Engineer: The target is a CBS domain-containing protein from a Candidatus Bathyarchaeota archaeon: MEIRKIMVKKVKTVPMDTSVQKAVKIMNKNRINCLVVTYDERIAGIITERDLLERVLEKGKDPKETAVSEIMTRQVLVGKPTMELVEASKFMFEKKVKKLPIMEKNRLVGIVTLTDIARATCVDEETMKLIKQLSNMHTV

The starting binder is an antibody Fv: VH: EVQLVESGGGLVQPGGSLRLSCAASGFTISNYVIHWVRQAPGKGLEWVASINLGFGKIYYADSVKGRFTISADTSKNTAYLQMNSLRAEDTAVYYCAREDPDLFPFPFAYWGQGTLVTVSS VL: DIQMTQSPSSLSASVGDRVTITCRASQSIYNYLAWYQQKPGKAPKLLIYSASTLQSGVPSRFSGSRSGTDFTLTISSLQPEDFATYYCQQLKSAYSITFGQGTKVEIK

Computed backbone of the complex, before any changes:
């Protein structure tokens, strides 16, 4: 089964100088829990609701004066929609990434998490160990 | 091995034109961003222009807009800087540089040896 | 345009000295700053990116830091091969890239 079958296709990007306030408005308008951050249309990182809690709210930063690039998880690794689910899981575990943007011909076509892969498959014990390890990773 | 080799520098009169070449090897330029950076004798570095072939993006420093044109020929794996209406202040060593896409915010990790352009009467 | 002001413009130091070079941005550039070393007649060499991350193959005596719009390159114990000119570079956006004017480190 290819990643294309299970990836979240409702994905949005923002330039890296976008304010946190504008990013939150985009997330709310589109009812999404993460954004892909770009530098000149190239993938530069990812921001999540958790990043907003930990790196903006907890730190007392002003959302109007803080750019998404200051608080994003730096993540330039991408996958292809033709990757198999197990292949993608192994790649994400080995590279210690929780979310993987999916690119096709220089276009962002989706995003996938290890949780999404687990729900889509009859998960064996080895894959569940990988997911559990990644779920316990702390991004700083 | 990643290499960048500039050529086409030389002596030119004010108001003249010159085309610099940046021949790339060890990588395919259509997958990367190429920059031109110049350095006047005894002076610092000045970014001149960038080309991102994959996304069709081209940028120029204000000092060269309208006079310089950055381009590339992917069949020759070569980037170019066409310099028109040259002025004495354009006298410099011209470097081409490539980003490292695995590093953020895409620093200039690879540089050529440079080619000297002298604009003088 | 974002101006990058380096200080000092030159300095003299002895082998073994601790050397500090600063670069000030005219506005916030976050951590989008790189440091380069250039020896006479040579192209620049990348030392540090993201303000503080050391490039592969660069000796650990080099380090970088940020405080607001002030950026610092430190050489903890100067070596003979470290006599060069150092440039900071801001990379806040792809359409506006600026270098500092350089700091020449000379042998005392």
């Amino acid at each position: 089964m290819e990643i294309r079958k299970i990836m979240v296709k409702k994905v949005k990007t923002v330039p890296m100088d976008t304010s946190v306030q504008k990013a939150v408005k985009i997330m709310n308008k589109n009812r999404i829990n993460c954004l892909v951050v770009t530098y000149d249309e190239r993938i530069a990182g990812i921001i999540t609701e958790r990043d907003l809690l930990e790196r903006v709210l907890e730190k007392g930063k002003d959302p109007k004066e803080t750019a998404v690039s200051e608080i994003m998880t730096r993540q330039v690794l991408v996958g292809k929609p033709t990757m198999e689910l197990v292949e993608a899981s192994k790649f994400m575990f080995e590279k210690k990434v929780k979310k993987l943007p999916i690119m096709e011909k220089n276009r962002l076509v989706g995003i996938v998490t290890l949780t999404d892969i687990a729900r889509a498959t009859c998960v064996d014990e080895e894959t569940m160990k990988l997911i559990k390890q990644l779920s316990n990773m702390h991004t700083v | 091995e990643v290499q960048l080799v500039e050529s086409g520098g030389g002596l030119v009169q004010p108001g003249g034109s010159l085309r610099l070449s940046c021949a790339a090897s060890g990588f395919t330029i259509s997958n990367y961003v190429i920059h031109w950076v110049r350095q006047a004798p005894g002076k610092g570095l000045e970014w001149v222009a960038s080309i991102n072939l994959g996304f069709g993006k081209i940028y120029y420093a204000d000092s060269v807009k309208g006079r310089f044109t950055i381009s590339a020929d992917t069949s020759k794996n070569t980037a170019y800087l066409q310099m028109n209406s040259l002025r004495a202040e354009d006298t410099a060593v011209y470097y081409c540089a490539r980003e490292d896409p695995d590093l953020f915010p895409f620093p200039f990790a690879y540089w050529g040896q440079g080619t000297l352009v002298t604009v003088s009467s | 345009d974002i101006q990058m002001t380096q200080s000092p413009s030159s300095l003299s130091a002895s082998v073994g000295d601790r050397v500090t070079i600063t670069c000030r941005a005219s506005q916030s550039i976050y951590n989008y700053l790189a440091w380069y070393q250039q020896k006479p007649g040579k192209a620049p060499k990348l030392l540090i990116y993201s303000a503080s991350t050391l490039q592969s193959g660069v000796p650990s005596r080099f380090s970088g830091s940020r405080s607001g719009t002030d950026f610092t390159l430190t050489i903890s114990s100067l070596q003979p091969e470290d006599f060069a000119t150092y440039y900071c570079q801001q990379l806040k956006s792809a359409y506006s890239i600026t270098f500092g004017q350089g700091t020449k480190v000379e042998i005392k």

Where do they meet?

Analyst: Mainly along the target's Y39 to A44, flanked by M16, N106 and residues from A67 to L77. All the interfaces are modelled, and effects on binding are predicted from them, not measured. Binder residues carry HC or LC, for heavy or light chain, and are numbered sequentially along each. Unlabelled residues are the target's. The template is the best design so far.

Engineer: What happens with HC F104Y and LC Y30K?

Analyst: A large predicted loss. In the template, HC F104 in CDR-H3 nestles among M16, A44, M72 and R74, while LC Y30 in CDR-L1 rests against A67 and E70. The mutant cannot be placed reliably, so its contacts offer no explanation.

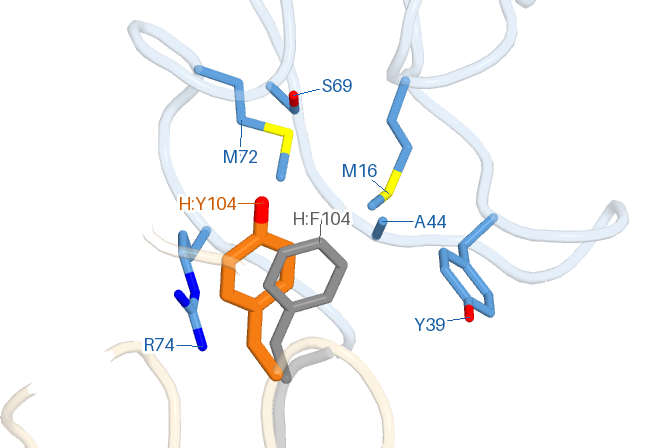
HC F104Y overlaid on the template's pose near M16, A44, M72 and R74, with the old side chain gray, the new one orange and target residues blue. Only one of the repeated predictions is pictured each time, with dashes for its possible hydrogen bonds; the discussion ignores those that don't recur across predictions.

Engineer: And HC F104M with LC Y30K?

Analyst: It ranks far worse, again without a dependable pose. The shared lysine could be responsible, but both mutants also alter HC F104.

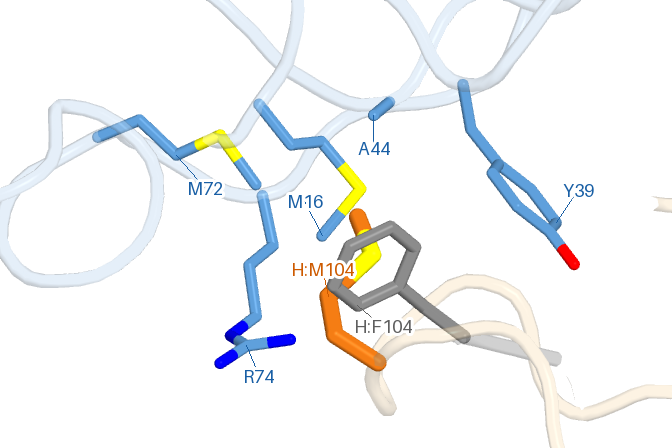
HC F104M beside M16, Y39, A44, M72 and R74.

Engineer: How about HC G54N with HC F106L?

Analyst: That pair is predicted to be very harmful. The template's HC G54, in CDR-H2, hydrogen-bonds to N106 through its backbone, and HC F106, in CDR-H3, lies against Y39 and R42. Leucine may cover them poorly, but the mutant's placement is too uncertain to tell.

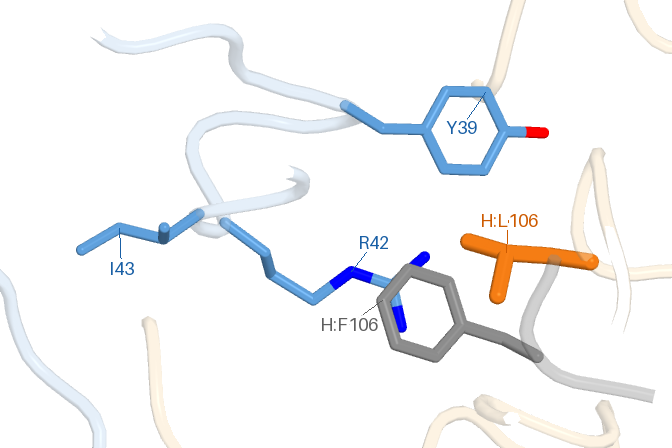
HC F106L beside Y39, R42 and I43.

Engineer: What do HC G54K and LC A94Y do?

Analyst: They bring a predicted gain and become the template. Lysine keeps the backbone bond to N106 and adds packing against it. In CDR-L3, tyrosine gives up alanine's backbone bond to Y39 but reaches M16 as well as Y39 and D40. Extra contact surface at either position may account for the gain.

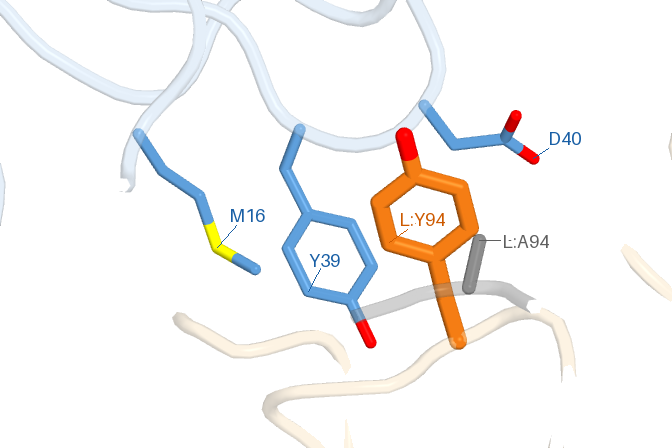
LC A94Y beside M16, Y39 and D40.

Engineer: Then HC P101A with LC Y94H?

Analyst: This mutant is predicted to bind worse. HC 101 only grazes V76 with either side chain. Histidine holds Y39 and D40 but lets go of M16, and LC Y32 loses contact with Y39, suggesting that thinner light-chain packing contributes.

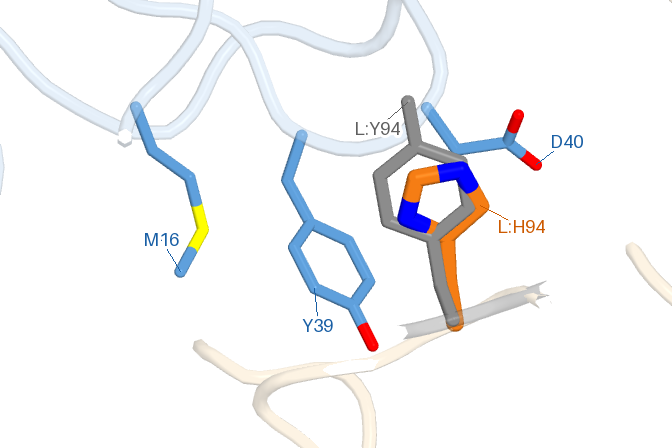
LC Y94H beside M16, Y39 and D40.

Engineer: What about HC F106Y with the reversion LC Y94A?

Analyst: Together they are predicted to be beneficial, and both carry forward. Tyrosine stays against Y39 and R42, trading a V76 contact for a hydrogen bond to the I43 backbone. Alanine recovers its backbone bond to Y39. Either bond could help anchor the loops along these target strands.

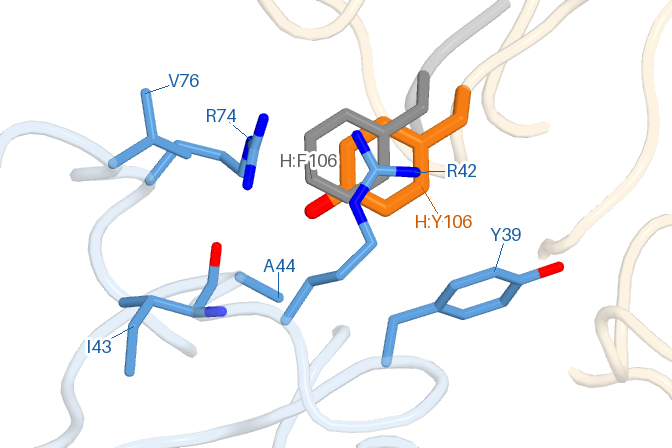
HC F106Y beside Y39, R42, I43 and V76.

Engineer: And HC Y59K with HC Y106W?

Analyst: They are predicted to be strongly deleterious. In CDR-H2, lysine replaces tyrosine's packing and hydrogen bond at D40 with a salt bridge. Tryptophan touches Y39 and A44 but loses R42 and the I43 bond, and the LC A94 bond to Y39 disappears too. The bigger ring may unsettle the fit more than a new charge pair can repay.

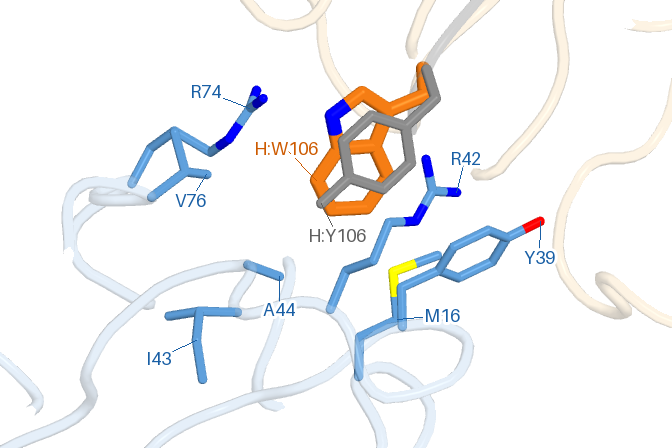
HC Y106W beside Y39, R42, I43 and A44.

Engineer: How do HC F55Y and LC Y32L fare?

Analyst: The mutant ranks better and is the new template. In CDR-H2, HC Y55 retains R42 and N106 but drops E41. In CDR-L1, leucine still packs against M16 but gives up S69 and both of tyrosine's hydrogen bonds. A nonpolar side chain suits methionine, yet contacts are only lost here, so they don't explain the gain.

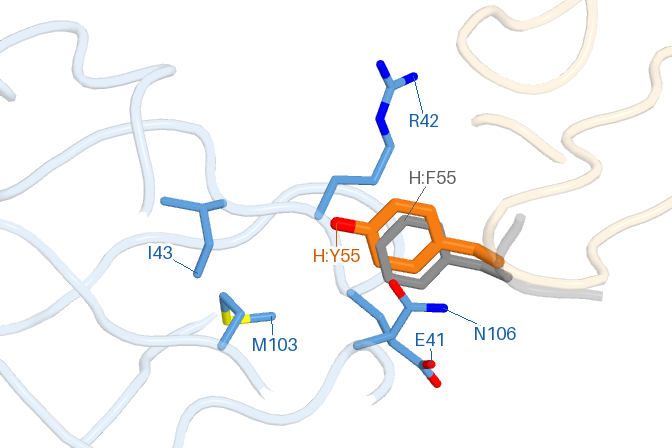
HC F55Y beside E41, R42 and N106.

Engineer: What of HC Y59L with LC L91S?

Analyst: A predicted loss. Leucine cannot make tyrosine's hydrogen bond to D40 and scarcely reaches it. Serine at LC 91, in CDR-L3, preserves the backbone bond to Y39. Elsewhere, HC F104 loses Y39 and A44 and HC Y106 loses its I43 bond, so either mutation may disturb CDR-H3 indirectly.

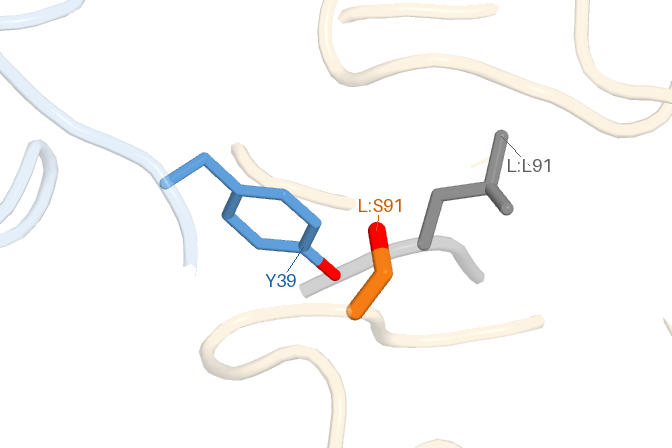
LC L91S beside Y39.

Engineer: And HC Y106F with LC N31D?

Analyst: This pair is predicted to be helpful and joins the template. Phenylalanine surrenders the I43 bond but regains V76 alongside Y39 and R42. In CDR-L1, an asparagine that only brushes E70 becomes an aspartate that forms a salt bridge with R74. That charge pairing is a plausible source of the gain, though no mutant isolates it.

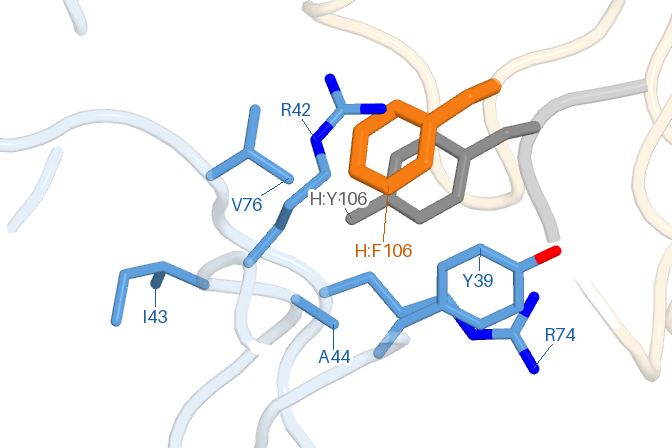
HC Y106F beside Y39, R42, I43 and V76.

Engineer: What comes of HC Y55F and HC F106P?

Analyst: That mutant ranks worse. Either ring at HC 55 touches E41, R42 and N106, whereas proline at HC 106 keeps only Y39, abandoning R42 and V76. LC A94 also loses its bond to Y39. The contacts make proline the likelier cause.

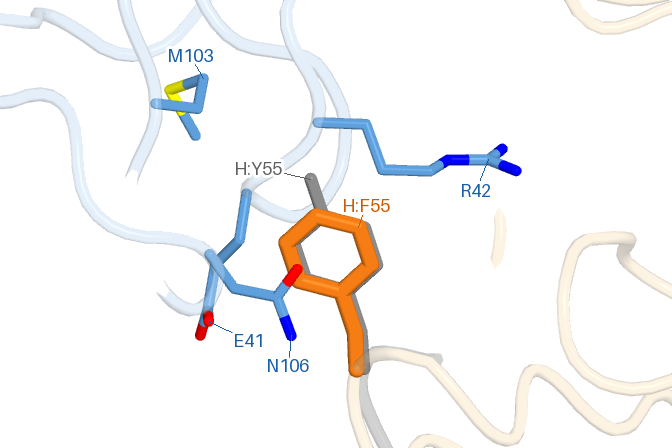
HC Y55F beside E41, R42, M103 and N106.

Engineer: How about HC Y59K with HC F106L?

Analyst: It is predicted to bind far worse. The mutations remove the ring against D40 and the ring spanning Y39, R42 and V76, and no trustworthy pose emerges. Each also appears in an earlier large loss, but never alone.

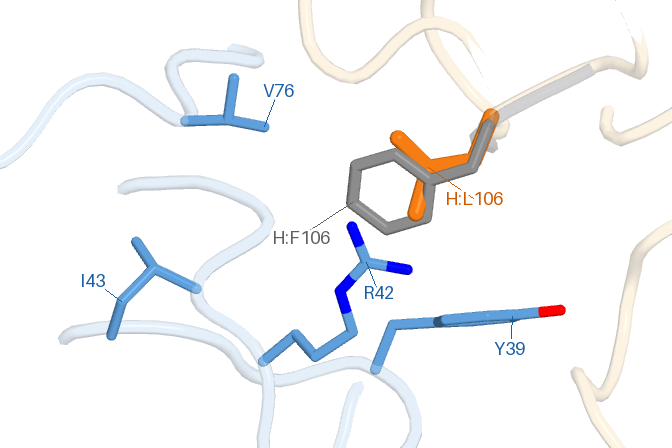
HC F106L overlaid on the template's pose near Y39, R42, I43 and V76.

Engineer: And HC F104L with HC F106I?

Analyst: The predicted loss is large. Leucine touches V76 instead of Y39, A44, M72 and R74, while isoleucine retains only Y39. The LC D31 salt bridge to R74 breaks as well. Hydrophobicity alone seems insufficient here, perhaps because flat rings fit better against the target's tyrosine and arginines.

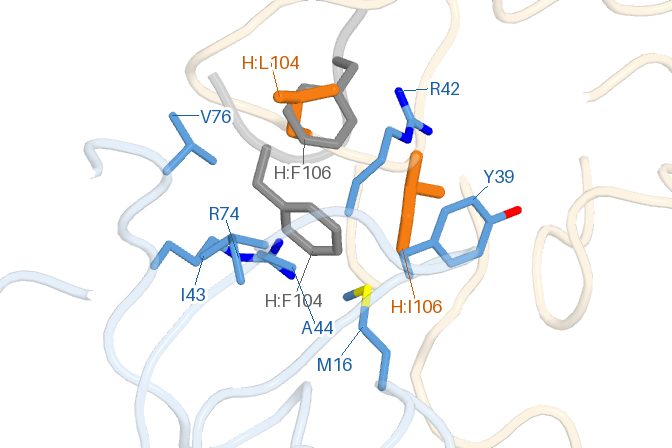
HC F104L and HC F106I beside Y39, R42, A44, R74 and V76.

Engineer: What about HC Y55R with HC F106Y?

Analyst: The combination is predicted to be harmful. Arginine hydrogen-bonds to the E41 backbone but puts a positive charge close to R42. Tyrosine at HC 106 keeps phenylalanine's contacts and adds the I43 bond, so repulsion at HC 55 is the more plausible explanation.

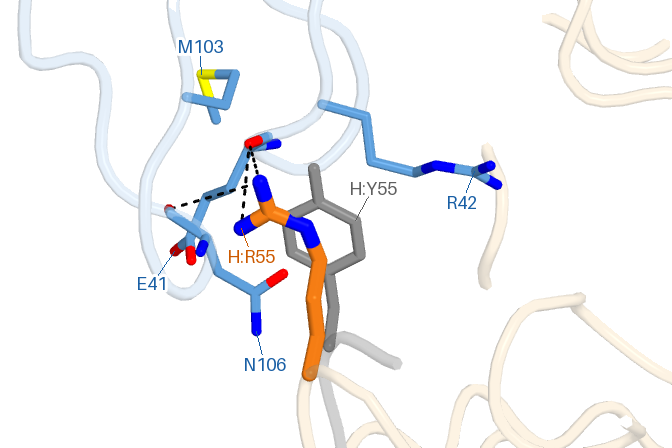
HC Y55R beside E41, R42, M103 and N106.

Engineer: How do LC S50G and LC A94G compare?

Analyst: They rank worse than the template. In CDR-L2, removing the serine side chain costs a hydrogen bond to R74. Glycine at LC 94 keeps the backbone bond to Y39 but lacks the methyl that rests against Y39 and D40. Even small side chains appear to contribute, though added loop flexibility could also matter.

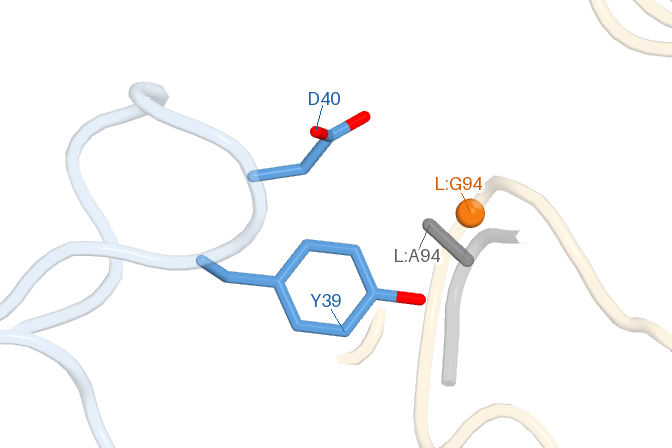
LC A94G beside Y39 and D40.

Engineer: And LC Y30R with LC D31I?

Analyst: These are predicted to be highly deleterious. Arginine keeps A67 but loses tyrosine's packing against E70. Isoleucine cannot pair with R74 and merely skims it, and the LC S50 bond to R74 goes too. Depriving R74 of those polar partners probably contributes.

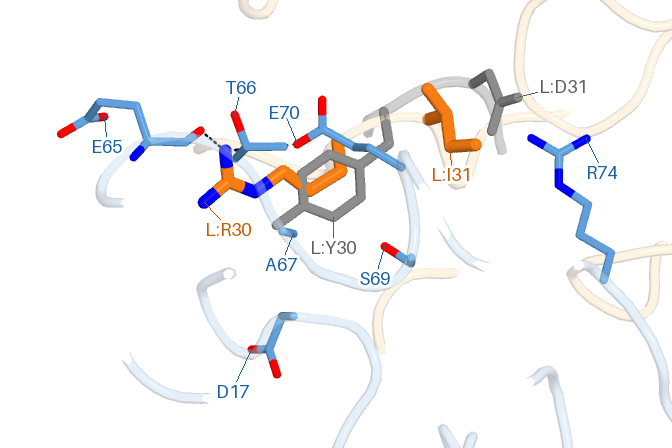
LC Y30R and LC D31I beside A67, S69, E70 and R74.

Engineer: What happens with HC Y55K and HC E99W?

Analyst: The mutant ranks far worse. Lysine bonds to the backbones of E41 and N106 but leaves R42, which tyrosine covers. In CDR-H3, tryptophan packs against Y39 and R42 at the expense of glutamate's salt bridge to R42. The new contacts apparently cannot make up for R42 losing both its counter-charge and its neighbouring tyrosine.

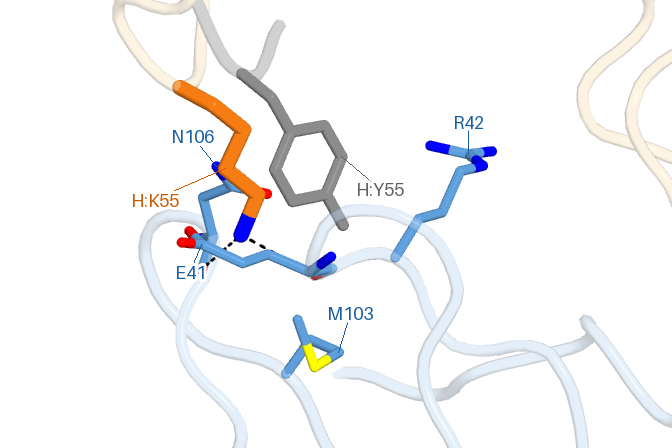
HC Y55K beside E41, R42, M103 and N106.

Engineer: Which design ranks best overall?

Analyst: The template carrying HC G54K, HC F55Y, LC N31D and LC Y32L: VH: EVQLVESGGGLVQPGGSLRLSCAASGFTISNYVIHWVRQAPGKGLEWVASINLKYGKIYYADSVKGRFTISADTSKNTAYLQMNSLRAEDTAVYYCAREDPDLFPFPFAYWGQGTLVTVSS VL: DIQMTQSPSSLSASVGDRVTITCRASQSIYDLLAWYQQKPGKAPKLLIYSASTLQSGVPSRFSGSRSGTDFTLTISSLQPEDFATYYCQQLKSAYSITFGQGTKVEIK

It is predicted to bind far better than the start, and its interface is modelled with confidence.

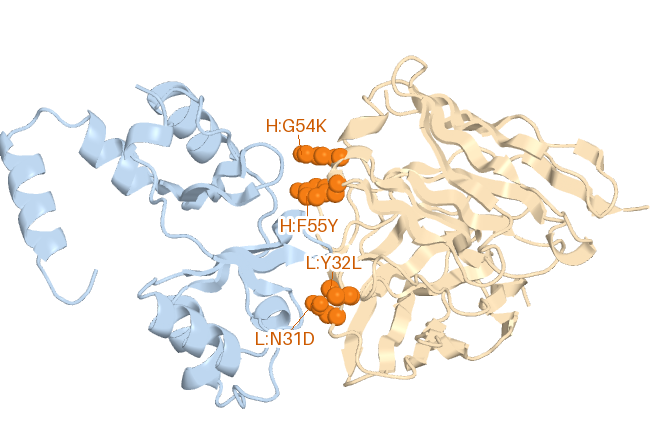
The final complex, with the target pale blue, the binder pale orange and side chains that differ from the start as orange spheres.

Engineer: So what does this target want from a binder?

Analyst: The mutations come in pairs, so individual preferences are inferences. The predictions favor an aromatic centre: phenylalanine at HC 104 against Y39, A44, M72 and R74, and phenylalanine or tyrosine at HC 106 against Y39 and R42. They also favor acidic partners for the arginines, HC E99 for R42 and LC D31 for R74, with LC S50 adding a hydrogen bond.

Around that centre, they favor tyrosines at HC 55, HC 59 and LC 30, lysine at HC 54 against N106, leucine at LC 32 against M16, and alanine at LC 94 with its backbone bonded to Y39. HC K57 pairs with D40 and E41, though it is never varied. The predictions disfavor mutants that make the central rings aliphatic, enlarge HC 106 to tryptophan, replace those surrounding tyrosines with positive side chains, remove the acidic partners or trim small contacting residues to glycine.